Reshaping a minibinder against a universal stress protein

The starting design is a 77-residue minibinder that rests three helices against a universal stress protein from Acidaminococcus.

Target sequence: MFKKILVPVDGSSTSWRALETAKDLAVKYDGELIVAHIVQTYSSADLYINSLDQTAVAAENDQLTRIGSSVLDTARTKMEGFTGKVDYLMDVGHASDRIIELSKDKHADAIVIGSRGLSGIAEFFLGSVSSRVAQYAAVPVLIVK

Starting binder: SRKRRLISNVHAAVTAAIALIDSDDAEVLDRIETILDNARTIASVLLDDDDDDDDDDEIESLLEEIDTLLNKVEAKQ

The two are predicted to dock like this:
């Protein structure tokens, strides 16, 4: 266990704590990491909600992709000094679905994923992505607060 | 500037979510959640920028509002 760990990252502080936890596990178990960012692009169905036209949708999706590249660049910086194997990838789609599929396709034996905390409250809140991943993944899921 | 445009996009996402948050339509709520998730990532990247920009207070306020809206939309599902 912990020989190939999938770590979804979205730029939030909790996702960076999840990456650090996964790094520590990989060091301890001589494992490798897959660091993934999922770009959740907009479609024409989103035009009603966002008041976007087709040109604006394409521009928004290009921007989301560039933001995702920045997220993965930050992950690379945070992983400086780690001597094991790390793969960085960007995928497109619904975040929880793609995370579950990536864990299967890449043969990960665990997922380490951040939660989302409530501002100013000592209560833990499990966001819909981490909730669905924990419910449907075929491998152990470690949720980091 | 590019940073200013991204901040404006985050404001627009929050405004859209507020306008639709009371919807009974599960598909609308799912779309709001996606918009807010994307806004949260944009804001997080902007806040992580080391430019020591005067905009950090604005971005942190947006992140707090996004988290509040996400908690509300996810509680309805």
């Amino acid at each position: 266990m912990f020989k190939k760990i999938l770590v979804p990252v979205d730029g939030s502080s909790t996702s960076w704590r999840a990456l650090e936890t996964a790094k520590d596990l990989a060091v301890k178990y001589d494992g490798e990491l897959i660091v993934a960012h999922i770009v959740q692009t907009y479609s024409s169905a989103d035009l009603y909600i966002n008041s976007l036209d087709q040109t604006a949708v394409a521009a928004e999706n290009d921007q989301l992709t560039r933001i995702g590249s920045s997220v993965l660049d930050t992950a690379r910086t945070k992983m400086e000094g780690f001597t094991g194997k790390v793969d960085y990838l960007m995928d497109v789609g619904h975040a929880s679905d793609r995370i579950i599929e990536l864990s299967k396709d890449k043969h990960a034996d665990a997922i380490v994923i951040g939660s989302r905390g409530l501002s100013g409250i000592a209560e833990f809140f499990l966001g819909s992505v981490s909730s669905r991943v924990a419910q449907y993944a075929a491998v152990p899921v470690l949720i980091v607060k | 500037s590019r940073k200013r445009r991204l901040i404006s996009n985050v404001h627009a996402a929050v405004t859209a979510a507020i306008a639709l948050i009371d919807s009974d339509d599960a598909e609308v709520l799912d779309r709001i959640e996606t918009i807010l998730d994307n806004a949260r990532t944009i804001a997080s990247v902007l806040l992580d920028d080391d430019d020591d920009d005067d905009d950090d207070d604005e971005i942190e306020s947006l992140l707090e509002e996004i988290d509040t809206l996400l908690n509300k939309v996810e509680a309805k599902q």

The binder's second helix supplies much of the interface: Asn38 hydrogen-bonds to target Tyr42 and the Gln40 backbone, while Ile42 and Val45 cover target Ile67. The first helix leans on target Gln63, and the third gathers around target Arg116. All structures and binding effects here are computed predictions, not experimental findings. Each step changes the incumbent, the best design so far.

Does changing Asn9 to Leu, Thr34 to Ser and Ile42 to Asn leave affinity intact? No, predicted affinity drops sharply. The variant has no reliable placement, so losing the hydrogen bond to target Gln63 and the nonpolar cover on target Ile67 are only plausible causes.

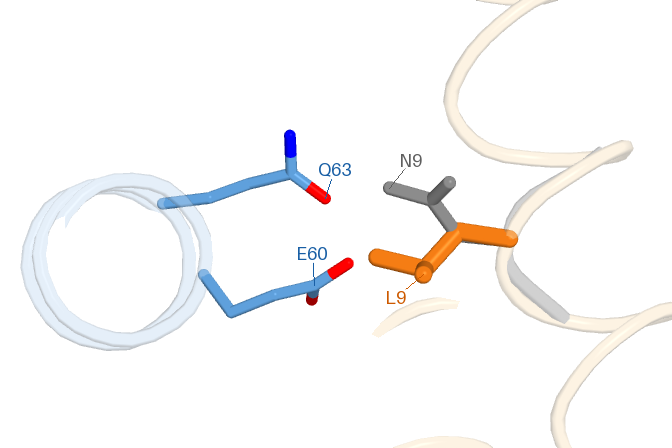
Binder Asn9 to Leu overlaid near target Glu60 and Gln63, with the old side chain gray, the new orange and target residues blue. Here and below, any dashes link polar atoms that lie close in one sampled model; the discussion ignores those that don't recur across predictions.

What do Arg31 to Lys, Asn38 to Tyr and Ile42 to Pro do to affinity? They greatly reduce it in the prediction. The binder docks differently, with Tyr38 against target Leu126 and Ile143. Tyrosine may be too bulky for asparagine's hydrogen-bonding site, and proline tends to break helices.

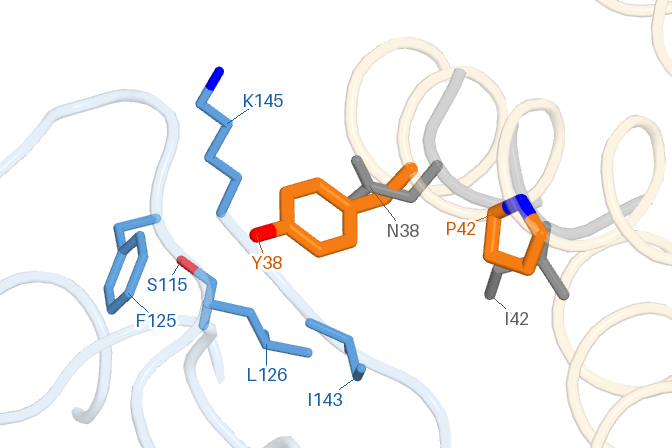
Binder Asn38 to Tyr and Ile42 to Pro overlaid, with target Leu126, Ile143 and Lys145.

Do Glu33 to Asn and Arg40 to Tyr make a better binder than the incumbent? No, modelled binding is far worse. Asn33 still bonds to target Ser128, but Tyr40 lacks the charge that paired arginine with target Asp10. The binder shifts, and its Asn38 leaves target Tyr42.

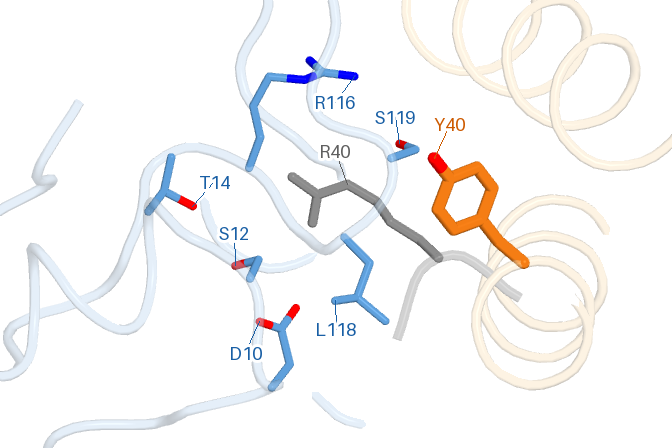
Binder Arg40 to Tyr, with target Asp10, Leu118 and Ser119.

Can we change Asn9 to Lys, Asn71 to Asp and Glu74 to Asp without losing binding? Yes, binding is expected to improve, and this becomes the incumbent. Two neutral hydrogen bonds give way to salt bridges, Lys9 with target Glu60 and Asp71 with target Arg116. The shorter Asp74 keeps its own bridge to that arginine but lets go of target Phe125, Gly127 and Ser128. The added charge pairing may outweigh that loss.

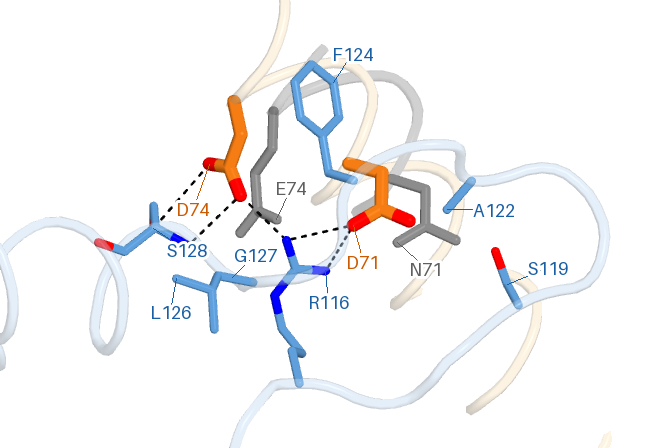
Binder Glu74 to Asp and Asn71 to Asp, with target Arg116 and Ser128.

Should Arg5 to Tyr, Ile35 to Lys and Ile42 to Thr count as a gain? No, predicted binding is about equal, so the incumbent stays. Lys35 gives up target Ile49 but hydrogen-bonds to target Asn50, and Tyr5 finds no lasting partner. Thr42 only grazes target Ile67, though its isoleucine-like branching may make it tolerable.

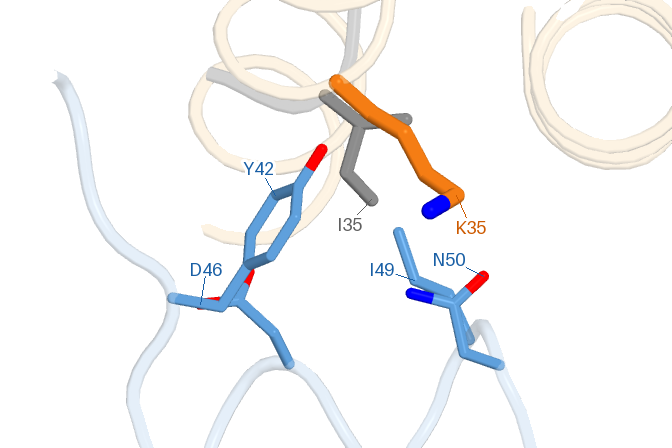
Binder Ile35 to Lys, with target Ile49 and Asn50.

How, in brief, do Arg40 to Gln and Ser44 to Leu change binding? They leave computed binding about as it is, and are not kept. Gln40 surrenders the salt bridge to target Asp10, while the larger Leu44 reaches target Ser12 as well as Gly11. Either these effects cancel or the bridge is worth little.

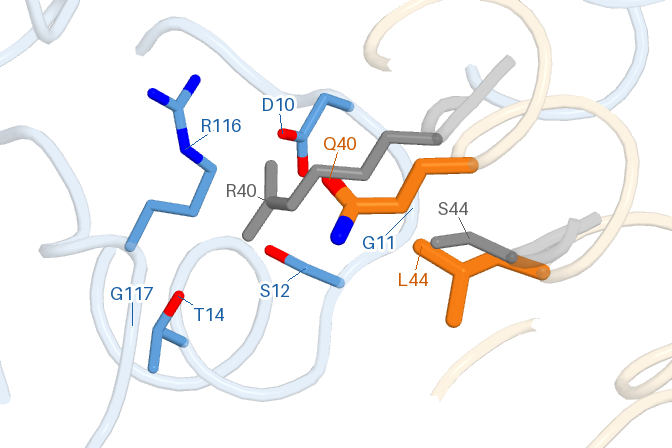
Binder Arg40 to Gln and Ser44 to Leu, with target Asp10, Gly11 and Ser12.

Does affinity survive Leu20 to Ile and Asn38 to Asp? No, it is predicted to fall steeply, with no dependable pose. Binder Leu20 lies against target Ile49 in the incumbent, and isoleucine is similarly greasy. Aspartate looks the likelier culprit because, unlike asparagine, its side chain cannot donate a hydrogen bond to the target's Gln40 backbone or Tyr42.

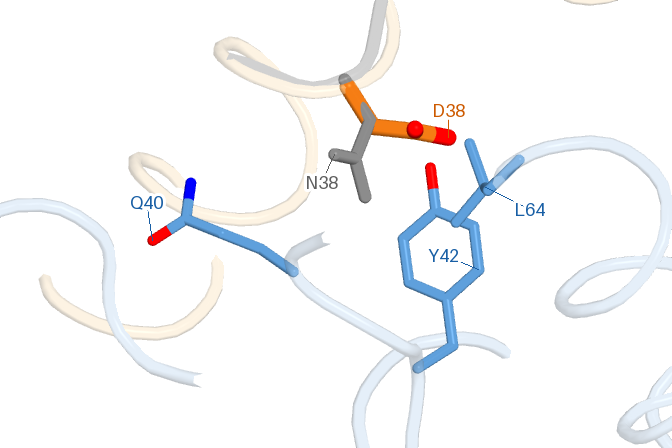
Binder Asn38 to Asp overlaid near target Gln40, Tyr42 and Leu64.

What happens to affinity with Asn38 to Asp, Asp48 to Lys and Asp74 to Glu? Modelled affinity plunges, and the binder's placement is again uncertain. Lys48 replaces a hydrogen-bond partner of target Trp16, while Glu74 merely restores the starting residue. Suspicion returns to binder Asp38, although it is never tested alone.

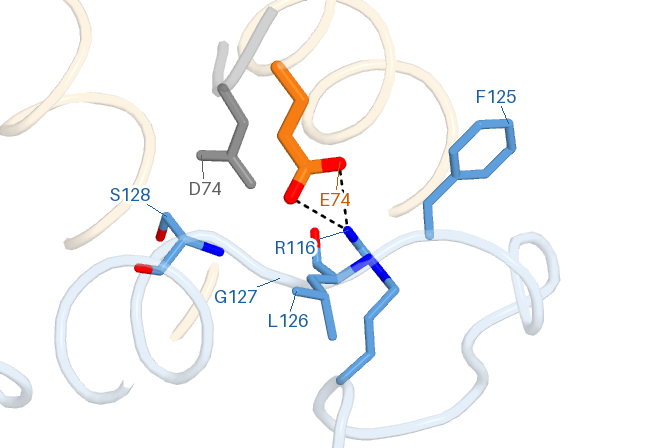
Binder Asp74 to Glu, with target Arg116, Phe125 and Ser128.

Do Asp37 to Gln and Ala75 to Val beat the incumbent? Yes, predicted binding is better, and both carry forward. Gln37 keeps the hydrogen bond to target Gln40, and Val75 has no consistent contact at this stage. Binder Ile35 regains target Tyr42 as binder Ala16 leaves target Asn50. These contacts do not clearly explain the gain.

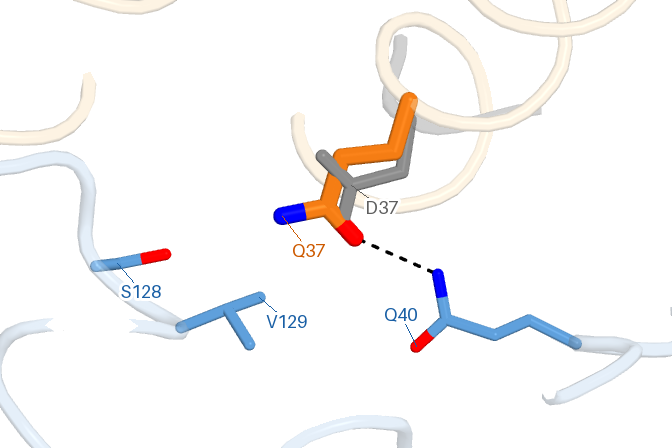
Binder Asp37 to Gln, with target Gln40, Ser128 and Val129.

Can we safely introduce Ile42 to Phe, Asp67 to Glu and Asp71 to Tyr? No, a large loss of binding is expected. Phe42 spreads onto target Gln63 and Leu64, and Glu67 bridges to target Arg116. However, that arginine loses its bridge from binder position 71 and its packing against binder Arg40 and Leu70. The new rings may disturb the fit despite their added contacts.

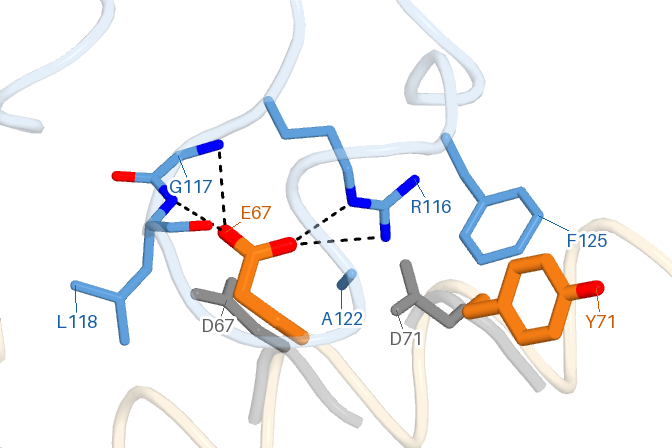
Binder Asp67 to Glu and Asp71 to Tyr, with target Arg116, Leu118 and Phe125.

Do Leu20 to Phe, Glu33 to Lys and Ile35 to Leu amount to a gain? No, the computed effect is roughly neutral, and the incumbent stands. Phe20 touches target Tyr48 as well as Ile49, and Leu35 stays on target Tyr42. Lys33 loses the hydrogen bond to target Ser128, but binder Asp74 picks one up, perhaps compensating.

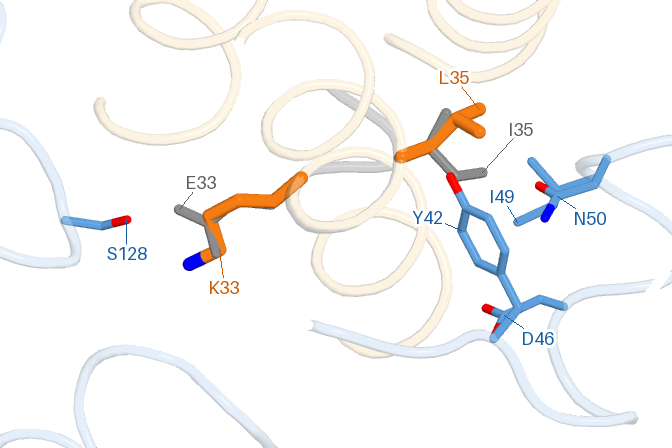
Binder Ile35 to Leu and Glu33 to Lys, with target Tyr42 and Ser128.

How do Leu6 to Glu and Asp71 to Ser affect binding? They erode it in the prediction. Glu6 remains against target Gln63 and adds a hydrogen bond, whereas Ser71 trades the salt bridge with target Arg116 for contact with target Phe125. The missing charge pair is a plausible cause.

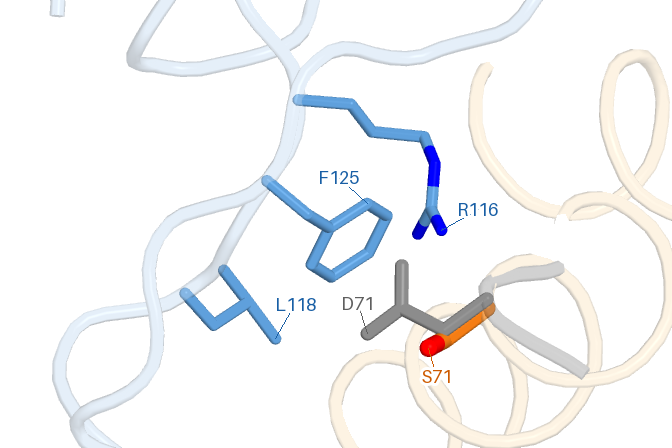
Binder Asp71 to Ser, with target Arg116 and Phe125.

Do Thr15 to Asp and Arg31 to Lys leave affinity intact? Yes, predicted affinity holds about level, though neither is adopted. Binder position 15 has no regular partner either way. Lys31 exchanges arginine's hydrogen bond to the target Ala45 backbone for a salt bridge with target Asp46, apparently an even trade.

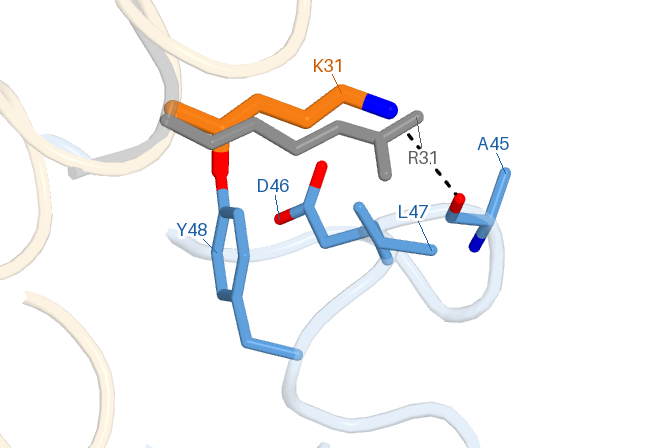
Binder Arg31 to Lys, with target Ala45 and Asp46.

What do Leu20 to Lys, Arg31 to Lys and Arg40 to Asn do to affinity? They raise it in the model, giving a new incumbent. Lys20 leaves target Ile49, Lys31 pairs with target Asp46, and Asn40 only brushes target Asp10 and Ser12. Meanwhile, binder Asp67 gains a salt bridge to target Arg116. Removing the binder's neighboring positive charge at position 40 may favor that pairing, but no change is isolated.

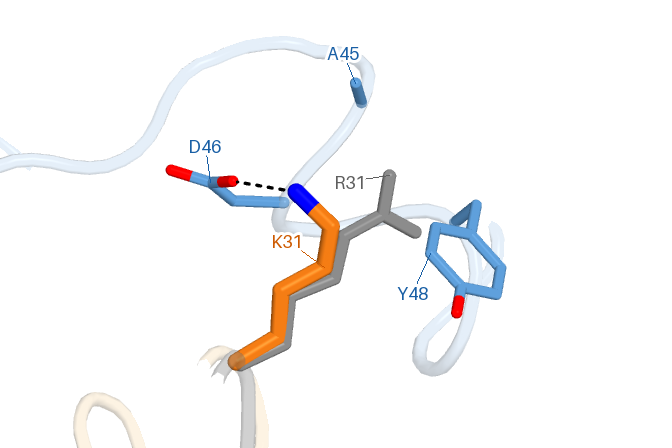
Binder Arg31 to Lys, with target Ala45, Asp46 and Tyr48.

Is a variant with Asn40 to Ser, Asp71 to Asn and Asp74 to Glu a better binder? No, it is predicted to be about equal, and is set aside. Ser40 gives up an already faint contact. Asn71 still hydrogen-bonds to target Arg116, and Glu74 keeps the salt bridge, so the arginine seems adequately held.

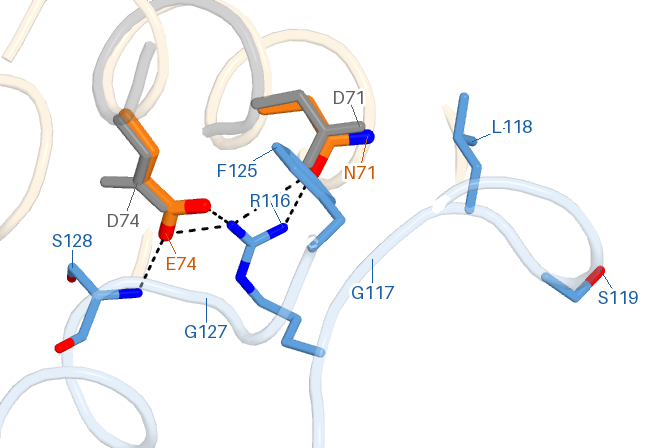
Binder Asp74 to Glu and Asp71 to Asn, with target Arg116, Phe125 and Ser128.

Can we change Asn40 to Asp and Asp67 to Asn without cost? No, binding is expected to drop heavily. The binder shifts, Asp40 moves onto target Gly117 and Leu118, and target Arg116 loses its bridges to binder positions 67, 71 and 74. Repulsion between Asp40 and target Asp10 could contribute, as could neutralizing binder Asp67.

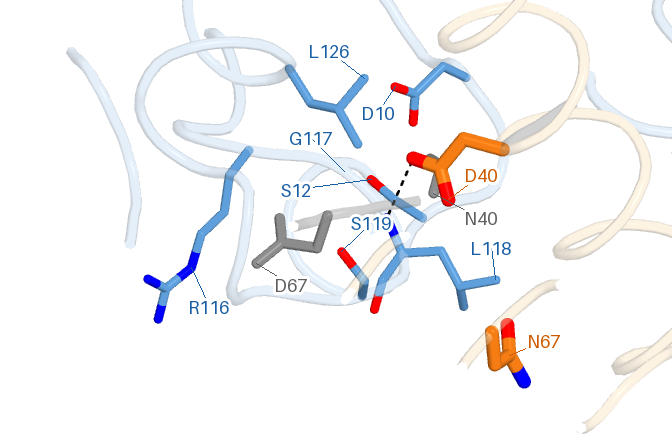
Binder Asn40 to Asp and Asp67 to Asn, with target Asp10, Arg116 and Leu118.

The best design is therefore the incumbent carrying Lys9, Lys20, Lys31, Gln37, Asn40, Asp71, Asp74 and Val75. It has a confidently modelled interface and is predicted to bind far better than the start.

Final binder: SRKRRLISKVHAAVTAAIAKIDSDDAEVLDKIETILQNANTIASVLLDDDDDDDDDDEIESLLEEIDTLLDKVDVKQ

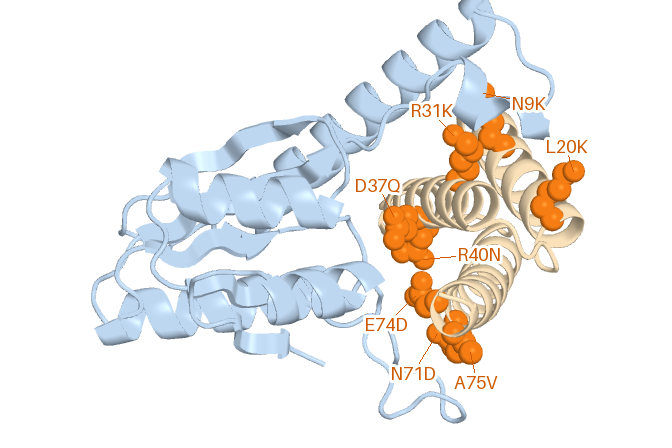
The final complex, with the target pale blue, the binder pale orange and side chains that differ from the start as orange spheres.

The predictions favor a binder that surrounds target Arg116 with acidic side chains at positions 67, 71 and 74, supported by Leu70, although Asn71 alongside Glu74 is tolerated. They also favor lysines at binder positions 9 and 31, facing target Glu60 and Asp46. On the second helix, the preferred arrangement has amides at 37 and 38 bonding around target Gln40, Ile35 against target Tyr42, and branched residues at 42 and 45 over target Ile67. Binder position 40 can be small and neutral.

Because the changes come in groups, the warnings are inferences: the predictions argue against replacing binder Asn38, or putting Asn, Pro or Phe at 42, Tyr or Asp at 40, or Tyr or Ser at 71.